Mutations in a nanobody modelled against a Deinococcus DinB-like protein

The target was a DinB-like domain-containing protein from Deinococcus.

Target sequence: MRMQATPPEATEFPPHYARYVALVGTDDLLAALTGGPDALEALLAGGPPTLGDVSYAPGKWTVKQVLGHLCDSERVFAYRLMRAARGDGTPLPGYDDEAWAAAWDVSGLSVPELLGEFRAVRTASVQLVRHLNGAAWDRTVTANGGVFTVRALAYLIAGHERHHRALLRERYLPG

Starting nanobody (numbered sequentially, like the target): QVQLVESGGGLVQPGRSLRLSCAASGYKGFKGEAAWYRQAPGKQRELVASIDRDDDPYYADSVKGRFTISRDNGKNTVYLQMNSLKPEDTAVYYCNVEEFSYWGQGTQVTVSS

This is the structural model for those sequences.
């Protein structure tokens, strides 16, 4: 029997990630994960046709770069989650999201193409989380010097997208 | 490689203010997340405030309304303005660049009559 996850305790992740975890709160985790792609698509469908190339200020990412970052970062978080779930205690590196966004020229891709990639990435994450056995939720991994439980990483995946969705709504879209 | 140097600590009376600075060197163009942590004797290091690449701050409940984190990317410097200081704020304060897991050496803040 698979139990609905409960929010991680503050000791289950580096404090720096508390803001992402908090964005999920007591919501149903699997529903939050599964609903993310539709919510993100619906948000961006309300914007102008040129939204993908918009940045809200000099030096900030375009909408397309935010979407690419969501794809890249979730692959990292899911990999960390998988390693922890399998009991693999090997310390994992961090990543440089600025350098990665610069290296991936998404300007030639469309917003629907990037949303499609995000949906594929999230589908894999959902299955990874859905198939966790009960003992795995408390296992840990060290990544970039911080210790995370499997539970915390699952919440981080959902909360990180919610953070960027809110950013897109608040700063990239009119009104 | 990357070095973080905190400054601005000191001994102050309750109710007064201090401004901490964290200057980064050995790294150019980083715009990622930065944070201030503190550690009182015998306690675990705790998050005080953070600021992400979009300049959105986060504050621990114990400091909301009193502390302000800010950043000057042109100077690779993160600031913590600490107003209305309380004895409970006494700690060594550390800055951190989360994406690279670099920590400074810390600066002592002591709030005492």
């Amino acid at each position: 029997m698979r139990m609905q996850a409960t929010p991680p305790e503050a000791t289950e992740f580096p404090p720096h990630y508390a803001r992402y975890v908090a964005l999920v709160g007591t919501d149903d985790l699997l529903a939050a994960l599964t609903g993310g792609p539709d919510a993100l698509e619906a948000l961006l469908a309300g914007g102008p046709p040129t939204l993908g190339d918009v940045s809200y200020a000099p030096g900030k990412w375009t909408v397309k770069q935010v979407l690419g970052h969501l794809c890249d970062s979730e692959r990292v978080f899911a990999y960390r989650l998988m390693r922890a779930a399998r009991g693999d205690g090997t310390p994992l590196p961090g990543y440089d999201d600025e350098a990665w966004a610069a290296a991936w020229d998404v300007s030639g891709l469309s917003v629907p193409e990037l949303l499609g990639e995000f949906r594929a990435v999230r589908t894999a994450s959902v299955q990874l989380v859905r198939h966790l056995n009960g003992a795995a939720w408390d296992r840990t991994v060290t990544a970039n010097g911080g210790v995370f439980t499997v539970r915390a990483l699952a919440y981080l995946i959902a909360g990180h997208e919610r953070h960027h969705r809110a950013l897109l709504r608040e700063r990239y879209l009119p009104g | 490689q990357v070095q973080l140097v905190e400054s601005g600590g000191g001994l102050v009376q309750p109710g007064r203010s201090l401004r901490l600075s964290c200057a980064a060197s050995g790294y150019k163009g980083f715009k990622g997340e930065a944070a201030w942590y503190r550690q009182a004797p015998g306690k675990q290091r705790e998050l005080v405030a953070s600021i992400d690449r979009d300049d959105d701050p986060y504050y621990a409940d114990s400091v909301k309304g009193r502390f302000t984190i800010s950043r000057d990317n042109g100077k690779n410097t993160v600031y913590l303005q600490m107003n209305s200081l309380k004895p409970e704020d006494t700690a060594v304060y550390y800055c951190n660049v989360e994406e690279f897991s670099y920590w400074g050496q810390g600066t002592q803040v002591t709030v005492s009559s």

All structures and binding outcomes below were computed rather than measured.

Mutant 1. Binder Glu33 (CDR1), which lay against target His16 and formed a salt bridge with Arg19, was changed to Asp. In silico, affinity was on par with the reference, the best design so far and here the starting nanobody, which was retained. The shorter acid lost the salt bridge but hydrogen-bonded to His16, possibly an even trade.

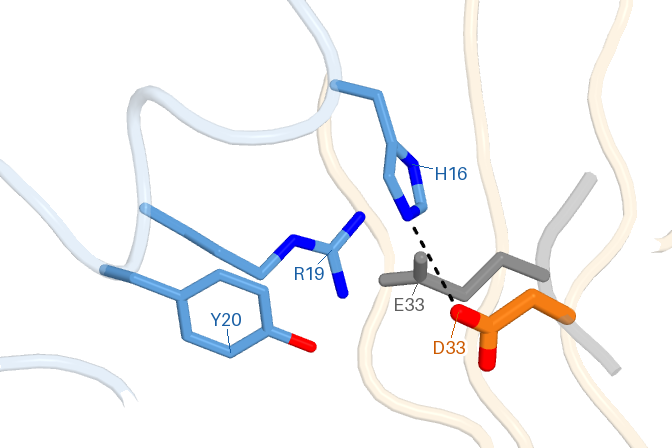
Glu33 to Asp beside target His16, Arg19 and Tyr20, with the old side chain gray, the new one orange and target residues blue. Each close-up shows one of several predicted models, with close polar atoms joined by dashes; the text follows the consensus of the predictions, so the two can differ.

Mutant 2. Arg53 to Phe was combined with Tyr58 to Trp, both in CDR2. Arg53 had a backbone hydrogen bond to target Lys60, rested on Trp61 and paired with target Glu98; Tyr58 had no consistent contact. The pair seemed unfavorable to predicted binding. No reliable pose emerged, so the loss of arginine's charge was only a possible cause.

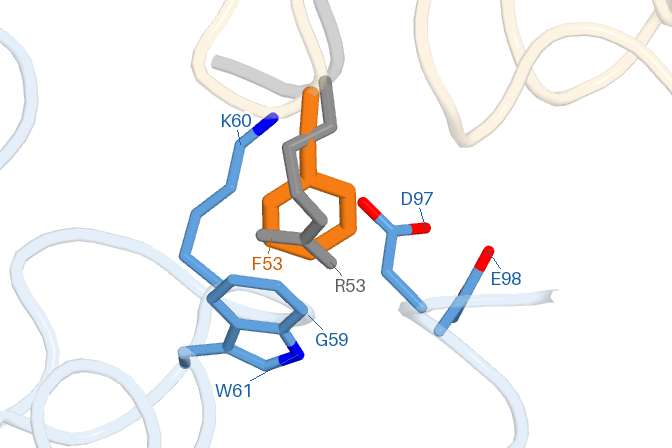
Arg53 to Phe, with target Lys60, Trp61, Asp97 and Glu98.

Mutant 3. Asp54 to Tyr altered a CDR2 residue that hydrogen-bonded to target Tyr56, touched Leu167 and made a backbone hydrogen bond to Arg171. The mutant's modelled binding underperformed the reference. Its placement was uncertain, but a large ring may not fit where the small acid sat.

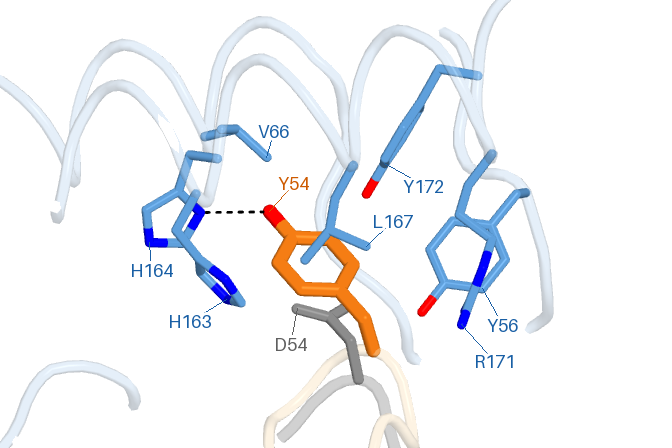
Asp54 to Tyr, with target Tyr56, Leu167 and Arg171.

Mutant 4. Gly32 to Tyr (CDR1) accompanied Glu98 to Ile (CDR3). Gly32 had no regular partner, while binder Glu98 touched target His16 and made a backbone hydrogen bond to Asn144. The predicted complex appeared more stable, and this mutant became the reference. Tyr32 hydrogen-bonded to target Asp96 and lay against Asp96 and Glu98, while Ile98 kept its predecessor's contacts. Binder Arg53 also gained a salt bridge to target Asp97. Added ring contact and one less acid near an acidic surface could both have helped, but their effects were not separated.

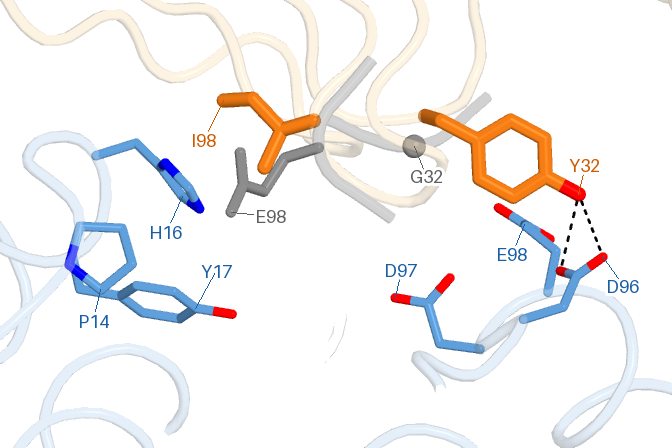
Glu98 to Ile and Gly32 to Tyr, with target His16, Asp96, Asp97 and Glu98.

Mutant 5. Asp56 to Trp (CDR2) was paired with Ile98 to Ala. Asp56 had a salt bridge to target Arg171 and a backbone hydrogen bond to Arg19; Ile98 contacted His16 and Asn144. Together the mutations likely disfavored complex formation. Trp56 spread over target His163, Ala166, Leu167 and Glu170 but gave up the salt bridge, Ala98 made no lasting contact, and binder Tyr32 left Asp96. The new hydrophobic contact apparently did not repay these losses.

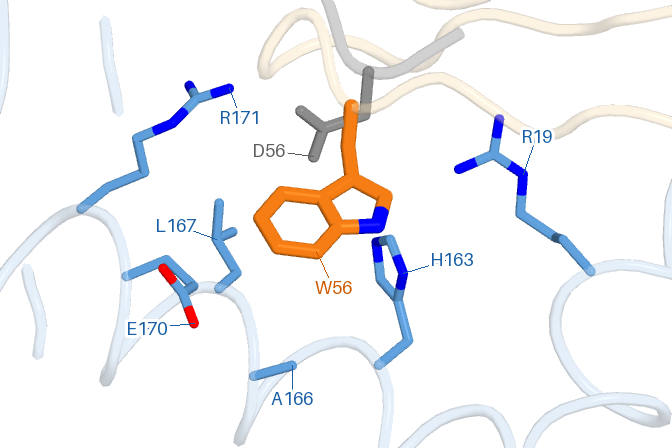
Asp56 to Trp, with target Arg19, His163, Leu167, Glu170 and Arg171.

Mutant 6. Asp55 to His and Tyr58 to Pro were made in CDR2. In the reference, Asp55 paired with target Lys60, and Tyr58 leaned on Ala18 and Arg19. Computed affinity declined sharply relative to the reference. No dependable pose was obtained; removing a charge pair or distorting the backbone with proline could each have contributed.

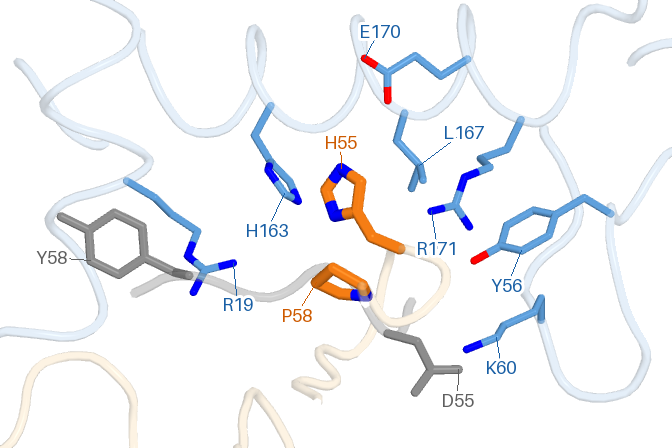
Asp55 to His and Tyr58 to Pro, with target Arg19, Lys60 and Arg171.

Mutant 7. Tyr32 to Phe was tested with Ser50 to Glu (CDR2). Tyr32 had hydrogen-bonded to target Asp96 and touched Glu98, and Ser50 had hydrogen-bonded to Arg19. The combination seemed unfavorable to binding in the model. Phe32 only grazed target Glu98, and Glu50 bonded to His16 instead of Arg19. The hydroxyl may have helped seat the ring, although Glu50 could equally have caused the decline.

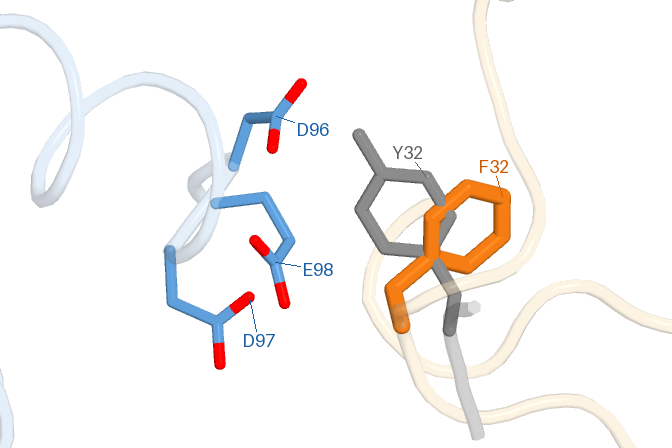
Tyr32 to Phe, with target Asp96, Asp97 and Glu98.

Mutant 8. Arg53 to Asn was joined by Ser101 to Asp (CDR3). Arg53 had contacted target Lys60 and Trp61 and paired with Asp97 and Glu98; Ser101 had hydrogen-bonded to the Asn144 backbone. Predicted binding fell short of the reference. Asn53 kept the Lys60 bond and hydrogen-bonded to target Glu98, but lost the salt bridges and Trp61. Asp101 scarcely reached Asn144, perhaps because a carboxylate cannot normally donate a hydrogen bond. Either change could have been responsible.

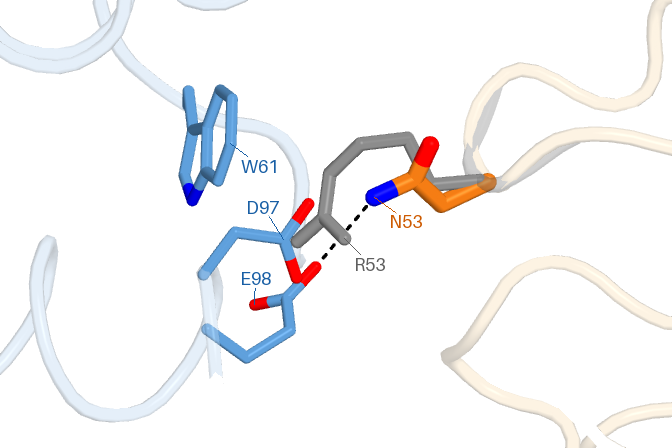
Arg53 to Asn, with target Trp61, Asp97 and Glu98.

Mutant 9. Ser101 to Asn, on its own, replaced the residue bonded to the backbone of target Asn144. The modelled complex appeared more stable, and the mutation was carried into the reference. Asn101 preserved that bond, while binder Pro57 gained a backbone hydrogen bond to target Arg19 and Ser50 lost its bond there. The amide may have offered better geometry, but the contacts did not clearly explain the gain.

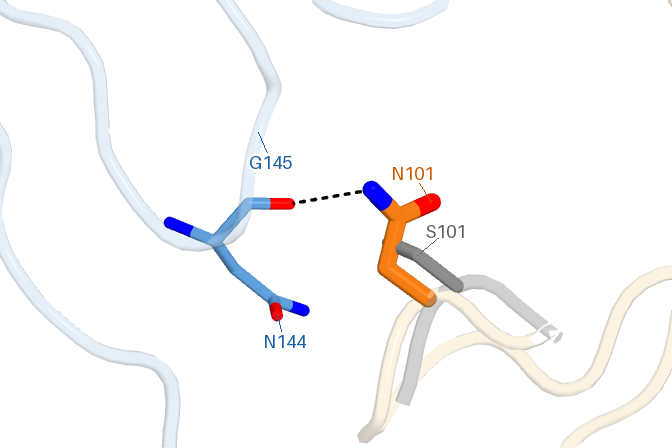
Ser101 to Asn, with target Asn144 and Gly145.

Mutant 10. Arg53 to Thr changed the residue spanning target Lys60, Trp61 and Glu98. The mutation was predicted to strongly disfavor complex formation. Thr53 retained only the backbone bond to Lys60, and binder Pro57 lost its bond to Arg19. This single change suggested that the site needs arginine's reach and positive charge, consistent with the Phe and Asn mutants.

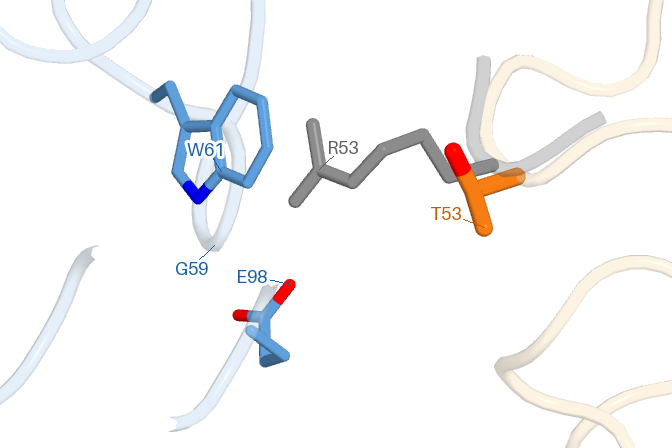
Arg53 to Thr, with target Gly59, Trp61 and Glu98.

Mutant 11. Phe100 to Arg replaced a CDR3 ring that rested on target Asp96. In silico, affinity dropped far below the reference. Arg100 formed salt bridges with target Asp96 and Asp97, and binder Glu99 found target Tyr17 and Arg80, but Ile98 and Asn101 lost their hydrogen bonds to Asn144. The new charge pairs seem to have drawn CDR3 out of a better position.

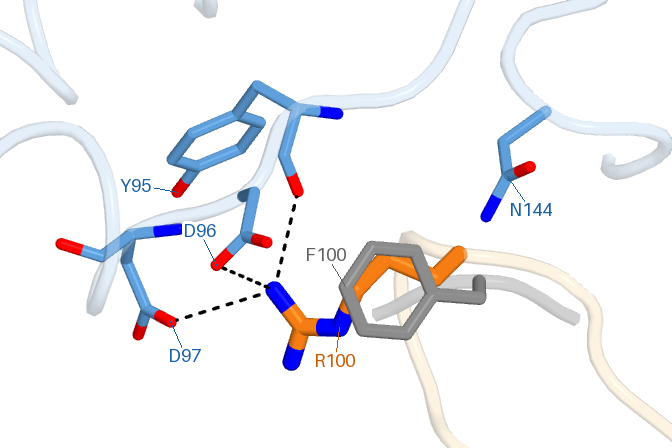
Phe100 to Arg, with target Tyr95, Asp96, Asp97 and Asn144.

Mutant 12. Pro57 to Trp (CDR2) was combined with Ile98 to Tyr. The original residues made backbone hydrogen bonds to target Arg19 and Asn144, respectively, and Ile98 also touched His16. The pair seemed highly unfavorable to predicted binding. Trp57 had no stable partner, and Tyr98 kept only His16. Binder Asp56 also lost its bond to Arg19 and Tyr32 left Asp96, suggesting that one or both bulky rings displaced the loops.

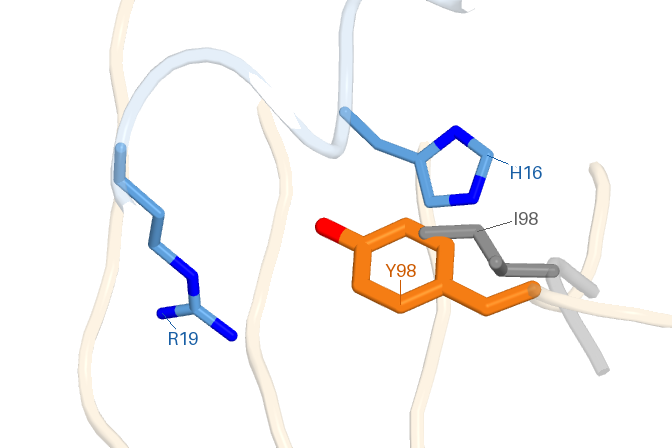
Ile98 to Tyr, with target His16 and Arg19.

Mutant 13. Asp52 to Ile and Arg53 to Leu were made together in CDR2. Asp52 had a salt bridge to target Arg19 and a hydrogen bond to His163, while Arg53 engaged Lys60, Trp61 and Glu98. Modelled binding greatly underperformed the reference. The complex could not be placed reliably. Given the Thr53 result, losing the arginine may have sufficed, leaving the effect of Ile52 unknown.

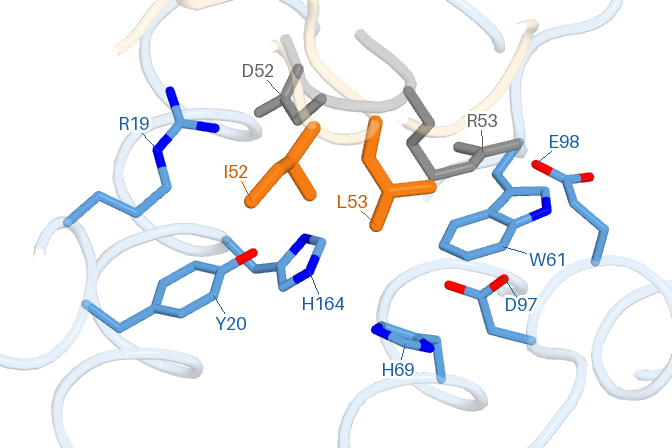
Arg53 to Leu and Asp52 to Ile, laid onto the earlier design's pose, with target Arg19, Trp61, Asp97 and Glu98.

Mutant 14. Tyr32 to Arg exchanged the ring lying on target Asp96 and Glu98. The computed complex appeared less stable than the reference. Arg32 paired with Asp96 and still touched target Glu98, but binder Pro57 and Asn101 lost their bonds to Arg19 and Asn144. As at position 100, a new salt bridge apparently did not compensate for disturbances elsewhere.

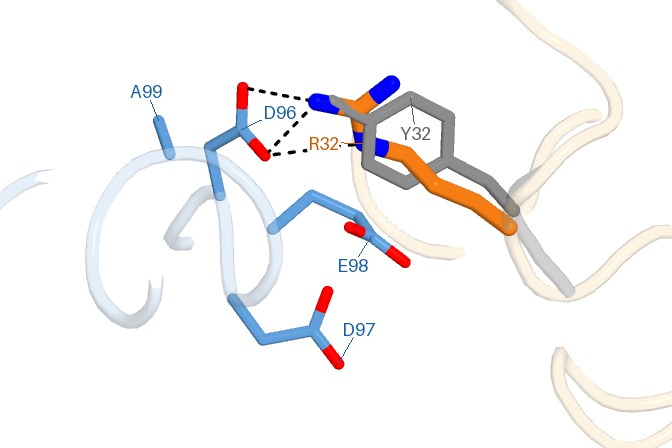
Tyr32 to Arg, with target Asp96, Asp97, Glu98 and Ala99.

Mutant 15. Lys31 to Met altered a CDR1 residue that touched target Glu98. It likely left complex formation unaffected, and the reference was kept. Met31 had no persistent contact, so the lysine probably contributed little. Binder Tyr32 also lost its contacts with target Asp96, indicating that these were not indispensable.

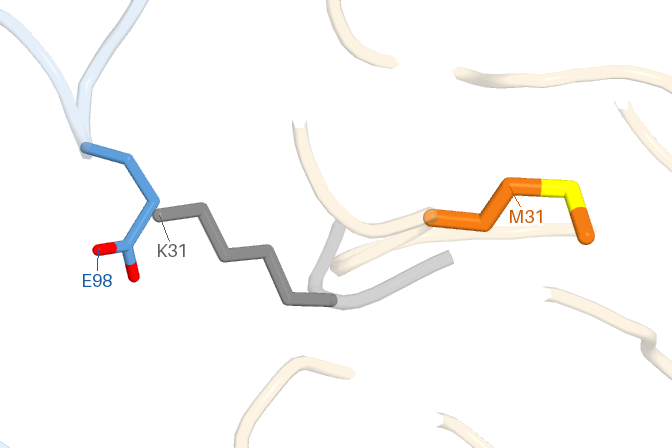
Lys31 to Met, with target Glu98.

Mutant 16. Lys31 to Tyr was paired with Asp52 to Gly. Lys31 had touched target Glu98, and Asp52 had engaged Arg19 and His163. Predicted affinity was level with the reference, which was again retained. Tyr31 lay against target Glu98, while Gly52 only brushed Arg19. Binder Asp56 switched its salt bridge from Arg171 to Arg19, possibly covering for the missing acid.

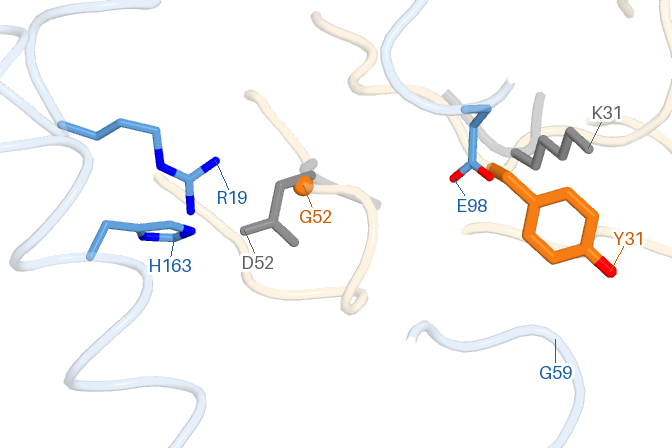
Lys31 to Tyr and Asp52 to Gly, with target Arg19, Glu98 and His163.

Mutant 17. Pro57 to Ile was tested with Glu99 to Lys (CDR3). Pro57 had a backbone bond to target Arg19; Glu99 had one to Asn144 and sat near the like-charged Asp97. The pair seemed unfavorable to modelled binding. Lys99 paired with Asp97 and kept the Asn144 bond, but Ile57 and Asp56 lacked the backbone bonds to Arg19, and Tyr32 left Asp96. Both mutants lacking Pro57 lost these Arg19 bonds, so proline may shape CDR2, though it was never changed alone.

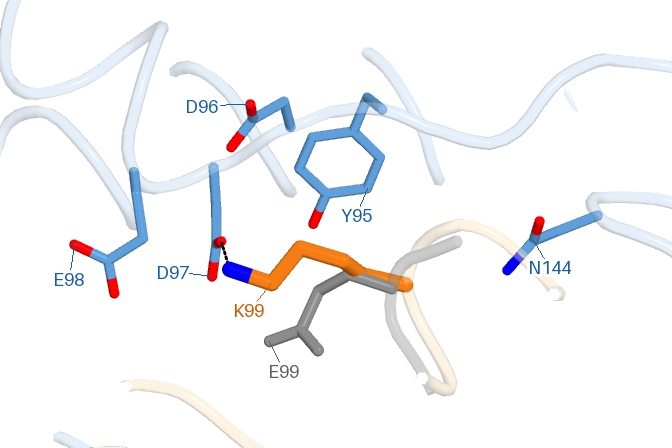
Glu99 to Lys, with target Asp96, Asp97 and Asn144.

The best design overall was mutant 9, carrying Gly32 to Tyr, Glu98 to Ile and Ser101 to Asn. It had a confidently modelled interface and was predicted to bind far better than the starting nanobody.

Final sequence: QVQLVESGGGLVQPGRSLRLSCAASGYKGFKYEAAWYRQAPGKQRELVASIDRDDDPYYADSVKGRFTISRDNGKNTVYLQMNSLKPEDTAVYYCNVIEFNYWGQGTQVTVSS

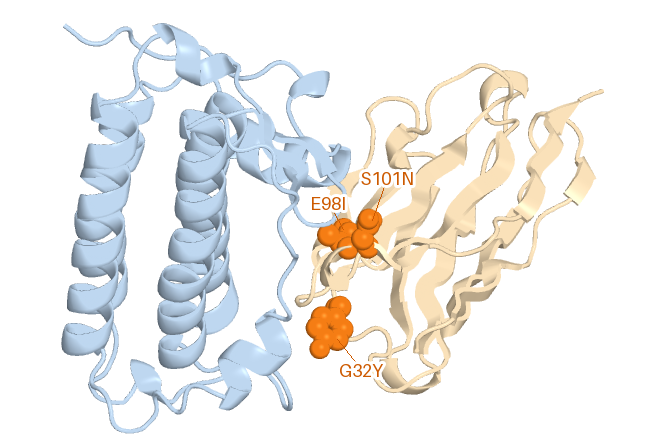
The whole final complex, with the target pale blue, the binder pale orange and side chains that differ from the start as orange spheres.

The predictions favored a CDR2 with a long, positive side chain at 53, reaching target Trp61 and Glu98, and a small acid at 54, beside Tyr56 and Leu167. They also favored an acid near target Arg19, supplied by Asp52 or possibly Asp56, and, less certainly, retention of Pro57 and Tyr58. Against target Asp96 they preferred rings, Tyr32 and Phe100, to arginine. In CDR3 they favored preserving the hydrogen bonds to target Asn144, with a neutral amide at 101 and, tentatively, a medium-sized hydrophobic residue at 98. Positions 31 and 33 tolerated the changes tried. The predictions argued against replacing Arg53, placing a large ring at 54, or adding bulk or salt bridges at the expense of the bonds to target Arg19 and Asn144.